# Fitting a helical minibinder to a SnoaL-like protein

The surface this binder covers is a patch of strands, loops and a helix on a SnoaL-like domain-containing protein from a Gemmatimonadota bacterium. Many of its side chains are acidic, with aromatic, aliphatic and basic ones among them. The 91-residue minibinder meets it mainly through helices 2 and 3.

Target sequence: MKYSFAFITLVVMAACSPANNGSATSTAMLTDREIVEALDAEMAEFTAGWAAGDPERLSDLYTEDAVRILHDVSEPIRGKDAIRAEWVARFASEEERSSEATINNVRLSYRVIGPDLVIVDGLYEIFDEEGDFGYRGFWSTVERIRDGVARIVFETAGEYKVE

Starting binder: GEDLRFESLEAFRAYFRARFRSFLFSVSSSSSSSSASELRRRLKLFKREFYRSLRRLQRNGIISPSEARKQFLRFSKRFRRLRERLRALES

Nothing here is measured in a lab: every structure and outcome is a computed prediction. Each round makes several replacements in the parent sequence, the best design so far, and is judged against it.

## Helix 3 and its neighbours

Round 1. If we introduce Phe72→Leu + Arg74→Lys, we see much looser predicted binding. In the parent sequence, Phe72 on helix 3 rests against the target's Phe127, Asp128, Phe133, Gly134 and Tyr135, while Arg74 only grazes target Glu96 and Arg97. The variant cannot be placed reliably, so its contacts are unknown. Losing the broad ring seems a likelier cause than exchanging one peripheral positive side chain for another.

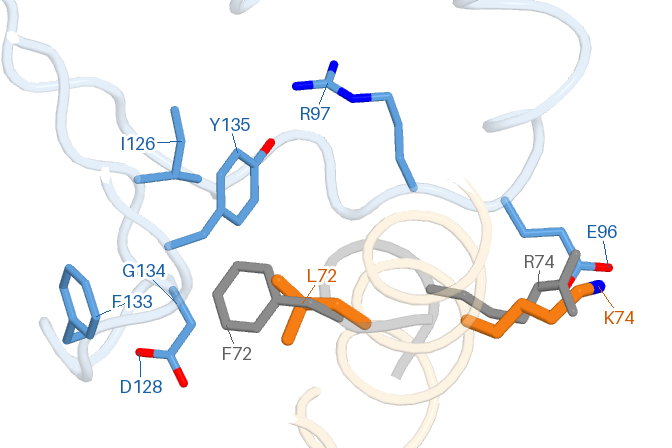
Phe72→Leu + Arg74→Lys laid onto the parent's pose near target Arg97 and Tyr135, with old side chains gray, new ones orange and target residues blue. The close-ups each come from a single predicted structure, whose polar contacts are dashed; a bond that most other predictions lack is treated as absent in the text.

Round 2. Lys47→Gln + Lys70→Glu + Arg74→Lys + Arg80→Asn appears to impair modelled binding severely. Binder Lys47, on helix 2, normally forms salt bridges with target Asp128, Glu130 and Asp132. Lys70 touches target Ser93, and Arg80 lies against target Glu100 and Glu129. No dependable complex emerges, plausibly because the binder gives up positive charge facing an acidic surface.

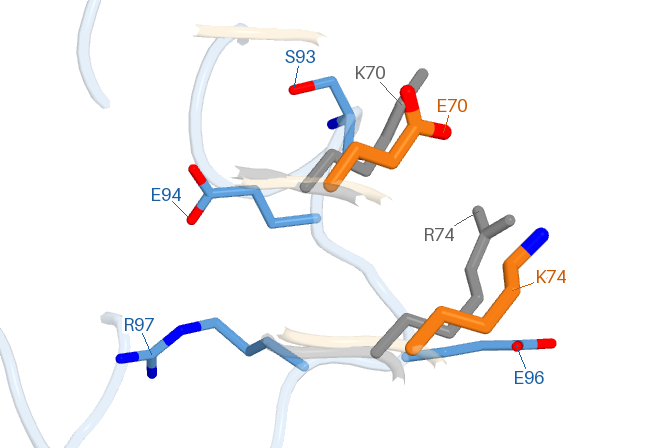
Arg74→Lys + Lys70→Glu on the parent's pose, beside target Ser93, Glu94, Glu96 and Arg97.

Round 3. The predicted grip of the Arg69→Tyr + Lys70→Val variant loosens sharply. Binder Arg69 pairs with target Asp72 and Glu159 and leans on target Tyr135. Tyrosine cannot form those salt bridges, and valine is short and less suited to a helix. Either could explain why the variant's position is uncertain.

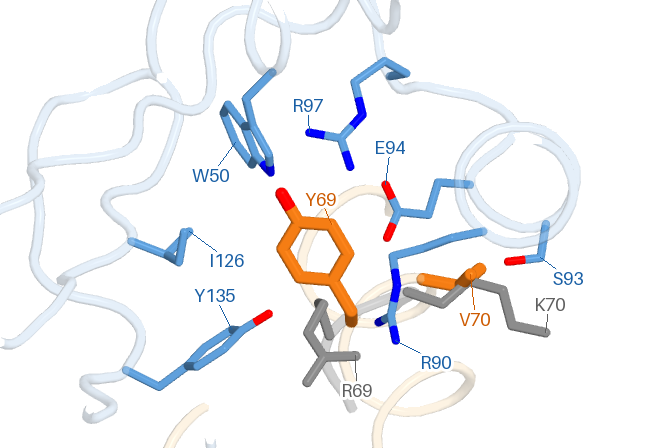
Arg69→Tyr + Lys70→Val with target Arg90, Ser93, Glu94 and Tyr135.

Round 4. With Gln58→Lys + Ser66→Ala + Arg74→Gln + Lys77→Leu, we see far looser computed binding. In the parent sequence, Gln58 meets target Val162 and Lys77 meets target Arg97 and Ser98, while the other two positions hardly reach the target. Without a trustworthy placement for the variant, these modest contacts do not single out a cause.

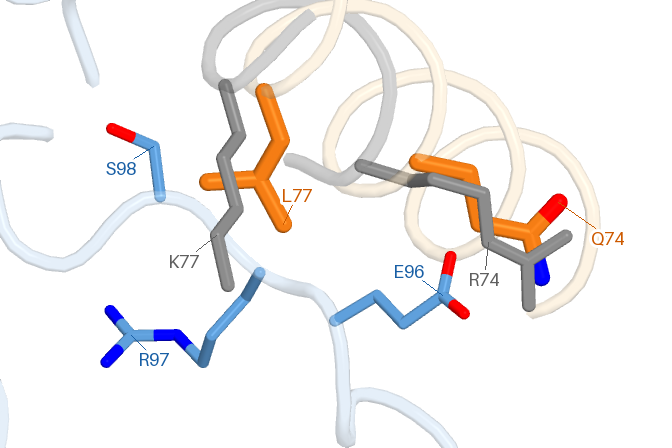
Lys77→Leu + Arg74→Gln on the parent's pose, near target Glu96, Arg97 and Ser98.

Round 5. Ser66→Gly + Arg80→Thr appears to weaken predicted binding greatly, leaving no clear docking position. Binder Ser66 only brushes target Asp72, but glycine may destabilize helix 3. Threonine also lacks the reach and charge that suit Arg80 to the target's Glu100 and Glu129.

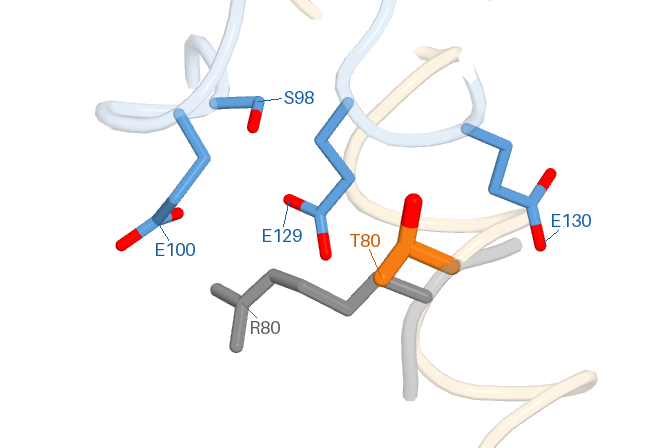
Arg80→Thr with target Ser98, Glu100, Glu129 and Glu130.

Round 6. The modelled grip of the Arg55→Leu + Ser76→Lys + Arg80→Asp + Arg83→Lys variant loosens drastically. Binder Arg55 hydrogen-bonds to the backbone of target Phe133, which a leucine side chain cannot do. Arg83 pairs with target Glu129 and Glu130, and Asp80 would put a negative charge near that same loop. Lys76 adds bulk where serine makes little contact. The variant has no reliable placement, and any of these changes may contribute.

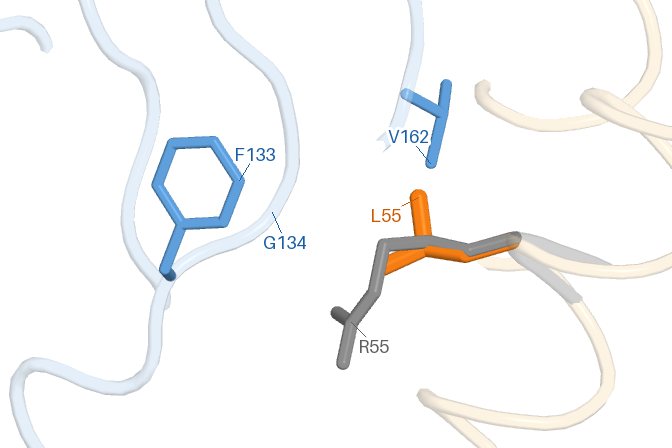
Arg55→Leu on the parent's pose, beside target Phe133, Gly134 and Val162.

## Around the target's Tyr135 and C-terminal tail

Round 7. If we introduce Gln58→Phe + Pro65→Ala + Leu73→Phe + Ser76→Ala, we see much tighter predicted binding. Position 58 leaves target Val162 to lie against target Glu159 and Lys161. Phe73 keeps leucine's contacts with target Trp50, Glu94 and Arg97 and adds target Tyr135, though a backbone hydrogen bond to target Ser98 disappears. Ala65 settles closer than proline to target His71 and Glu159, while Ala76 stays marginal.

Elsewhere, binder Arg48 gains a salt bridge to target Asp132, and Phe72 loses touch with target Phe127 and Phe133. The new rings may cover more surface, and alanine may favor the helix, but the credit belongs to the set. All four replacements enter the parent sequence.

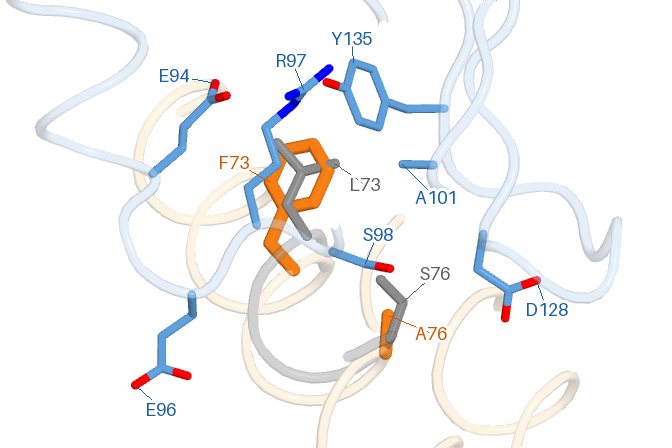
Leu73→Phe + Ser76→Ala with target Glu94, Arg97, Ser98, Asp128 and Tyr135.

Round 8. Phe73→Val + Arg74→Gln appears to impair computed binding heavily, and the complex becomes uncertain. Binder Arg74 has no stable partner in the parent sequence, so suspicion falls on valine, which is probably too short to span target Trp50, Glu94, Arg97 and Tyr135. The lost positive charge may also matter.

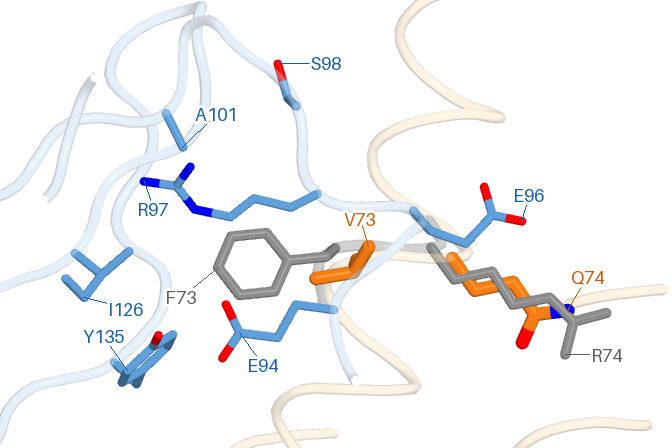
Phe73→Val + Arg74→Gln on the parent's pose, near target Glu94, Arg97 and Tyr135.

Round 9. The predicted grip of the Leu24→Ala + Arg59→Ala variant tightens. Position 24, on helix 1, makes no lasting target contact before or after. Ala59 still touches target Lys161 but gives up arginine's salt bridge to target Glu163, which now pairs with binder Arg5 and touches binder Arg56. Removing a positive charge beside the target's lysine may help, although an indirect effect from helix 1 is also possible. Both replacements are carried forward.

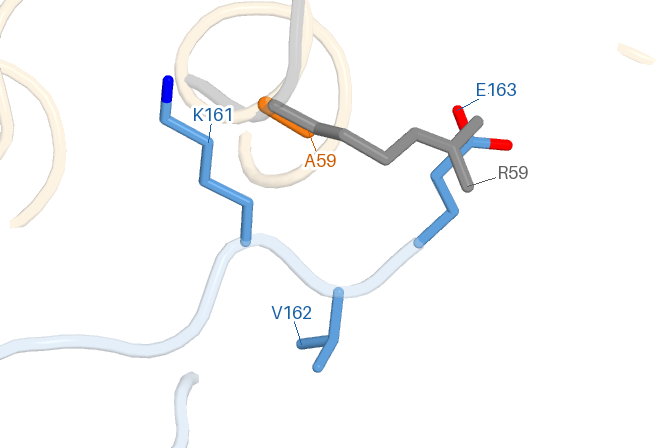
Arg59→Ala with target Lys161, Val162 and Glu163.

## Along the target's acidic loops

Round 10. With Lys44→Phe + Arg55→Ser + Phe73→Asn + Arg80→Leu, we see far looser modelled binding. The variant, which finds no convincing position, lacks the side chains behind several interactions. Lys44 pairs with target Asp132, Arg80 pairs with target Glu100 and Glu129, Arg55 bonds to the backbone of target Phe133 and Gly134, and Phe73 meets target Tyr135. Their separate costs cannot be told apart.

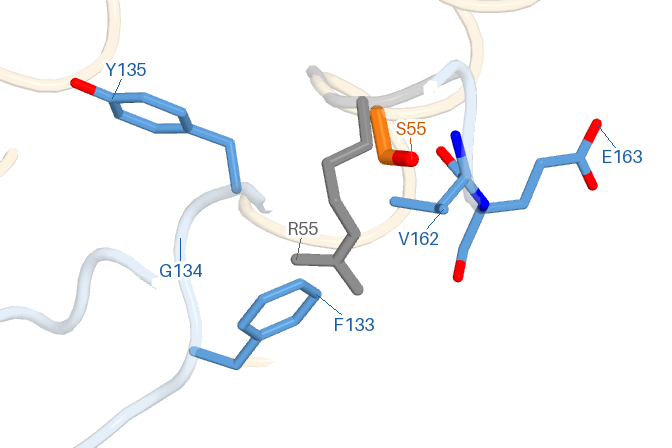
Arg55→Ser on the parent's pose, beside target Phe133, Gly134, Val162 and Glu163.

Round 11. Arg52→Thr + Phe58→Leu + Arg69→Tyr + Arg83→Leu appears to impair predicted binding severely. Binder Arg52 is peripheral, but Arg69 now bridges to target Asp72, Glu94 and Glu159, and Arg83 to target Glu129 and Glu130. Removing these charges along with the ring at 58 may be why no reliable complex is found.

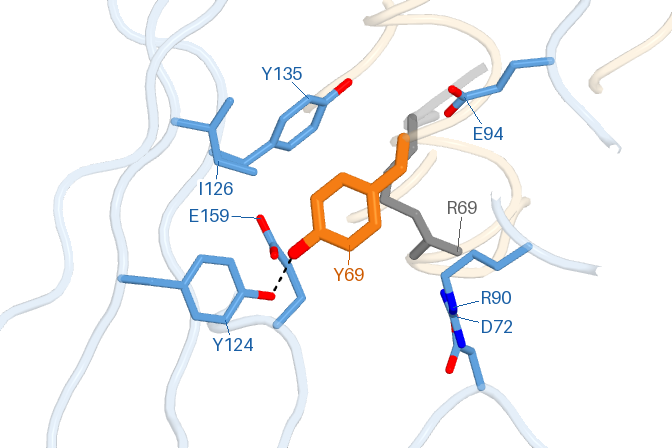
Arg69→Tyr with target Asp72, Glu94, Tyr135 and Glu159.

Round 12. The computed grip of the Phe58→Ser + Arg69→Asp variant loosens greatly, and its placement is doubtful. Serine offers little surface to target Glu159 and Lys161. Aspartate would probably be repelled by the acids that arginine pairs with, despite the target's nearby Arg90 and Arg97.

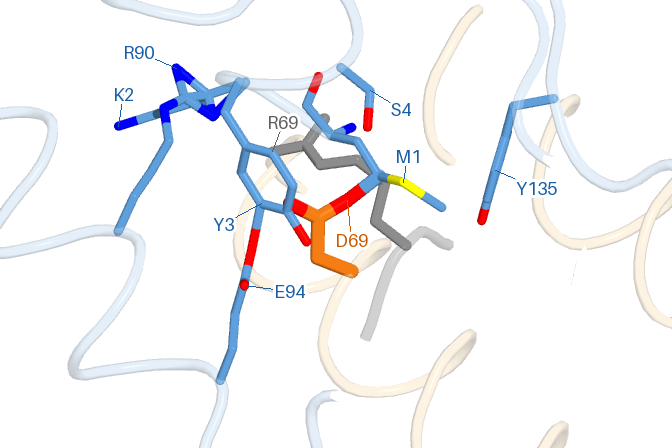
Arg69→Asp with target Arg90, Glu94, Tyr135 and the stretch from Met1 to Ser4.

Round 13. If we introduce Phe20→Leu + Ala68→Leu, we see roughly steady predicted binding. Position 20, on helix 1, stays out of the interface. Leu68 reaches target Tyr135 and Glu159, which alanine does not, but binder Arg69 loses its packing against that glutamate and Arg55 loses target Val162. Gains and losses may cancel, and the parent sequence is unchanged.

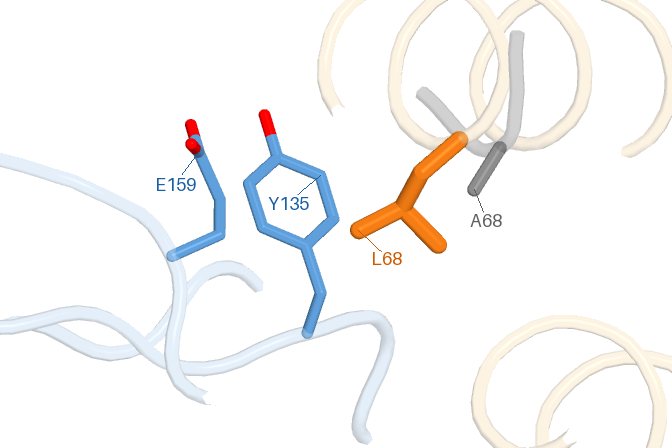
Ala68→Leu with target Tyr135 and Glu159.

Round 14. Arg48→Gln + Arg56→Gln appears to have essentially no effect on modelled binding. On helix 2, Gln48 trades a salt bridge with target Asp132 for a hydrogen bond, and Gln56 still touches target Glu163 without pairing charges. These acids have other binder partners, Lys44 and Lys47 for the first and Arg5 for the second, which may cushion the change. Neither replacement is kept.

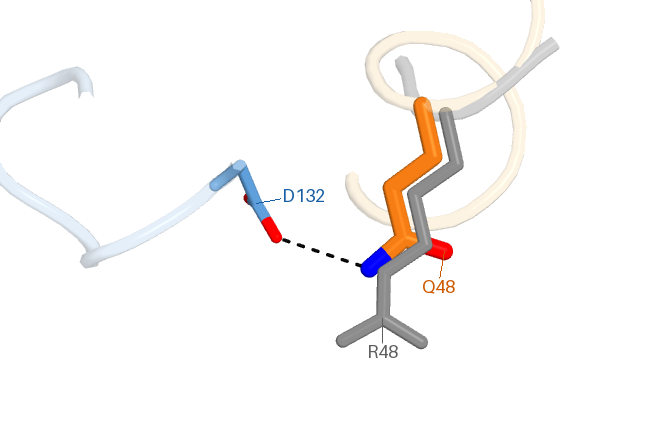
Arg48→Gln with target Asp132.

Round 15. The predicted grip of the Lys47→Tyr + Arg69→His variant loosens sharply. Each original side chain sits among acids, Lys47 by target Asp128, Glu130 and Asp132, and Arg69 by target Asp72, Glu94 and Glu159. Neutral tyrosine and a shorter, mostly uncharged histidine probably satisfy neither cluster, though the variant's position is too uncertain to show new contacts.

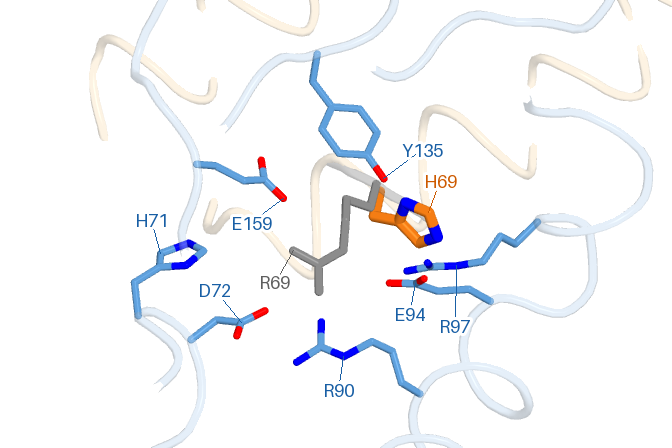
Arg69→His on the parent's pose, near target Asp72, Glu94, Tyr135 and Glu159.

Round 16. With Arg5→Asn + Arg55→Trp + Arg56→Lys + Ala65→Asn, we see much looser computed binding. Binder Asn5 and Lys56 both lose hold of target Glu163. Trp55 keeps the backbone hydrogen bond to target Gly134 but not the one to target Phe133. Asn65 gains hydrogen bonds to target His71 and Glu159, while Phe58 slips off that glutamate. The new bonds apparently fail to repay the losses.

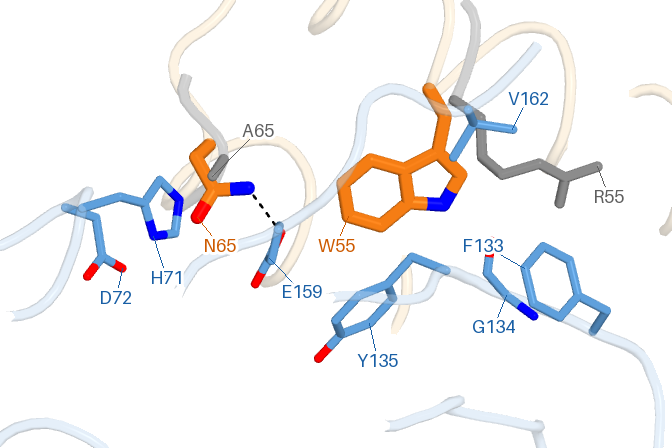
Arg55→Trp + Ala65→Asn with target His71, Phe133, Gly134 and Glu159.

## The interface as a whole

The best design comes from round 9 and is predicted to bind far better than the start, with a confidently modelled interface. It carries Leu24→Ala + Gln58→Phe + Arg59→Ala + Pro65→Ala + Leu73→Phe + Ser76→Ala.

Final binder: GEDLRFESLEAFRAYFRARFRSFAFSVSSSSSSSSASELRRRLKLFKREFYRSLRRLFANGIISASEARKQFFRFAKRFRRLRERLRALES

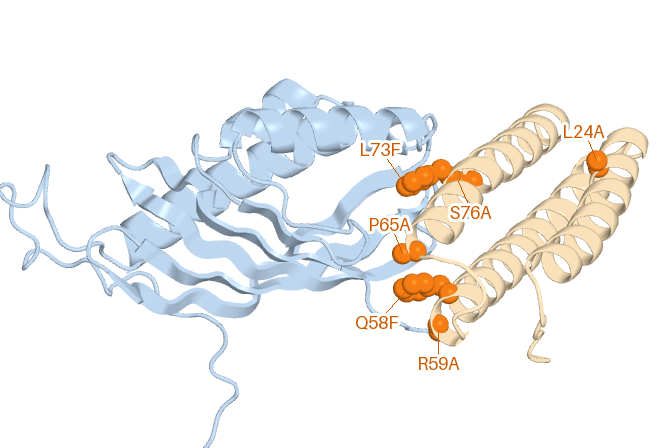
The final complex, with the target pale blue, the binder pale orange and side chains that differ from the start as orange spheres.

Because no replacement is tested alone, preferences at single positions are inferences. The predictions favor aromatic packing surrounded by long, positive side chains. Phenylalanine suits binder positions 72 and 73, around target Tyr135, and position 58, against the target's tail. Binder Lys47, Arg69, Arg80 and Arg83 match the acidic clusters, while Arg55 holds the target's backbone. Alanine serves at 59, 65 and 76, and positions 48 and 56 tolerate glutamine.

The predictions disfavor variants that shrink those phenylalanines, replace Arg55, or neutralize or reverse the charges at 47, 69, 80 and 83. They favor preserving these contacts over adding new ones at their expense.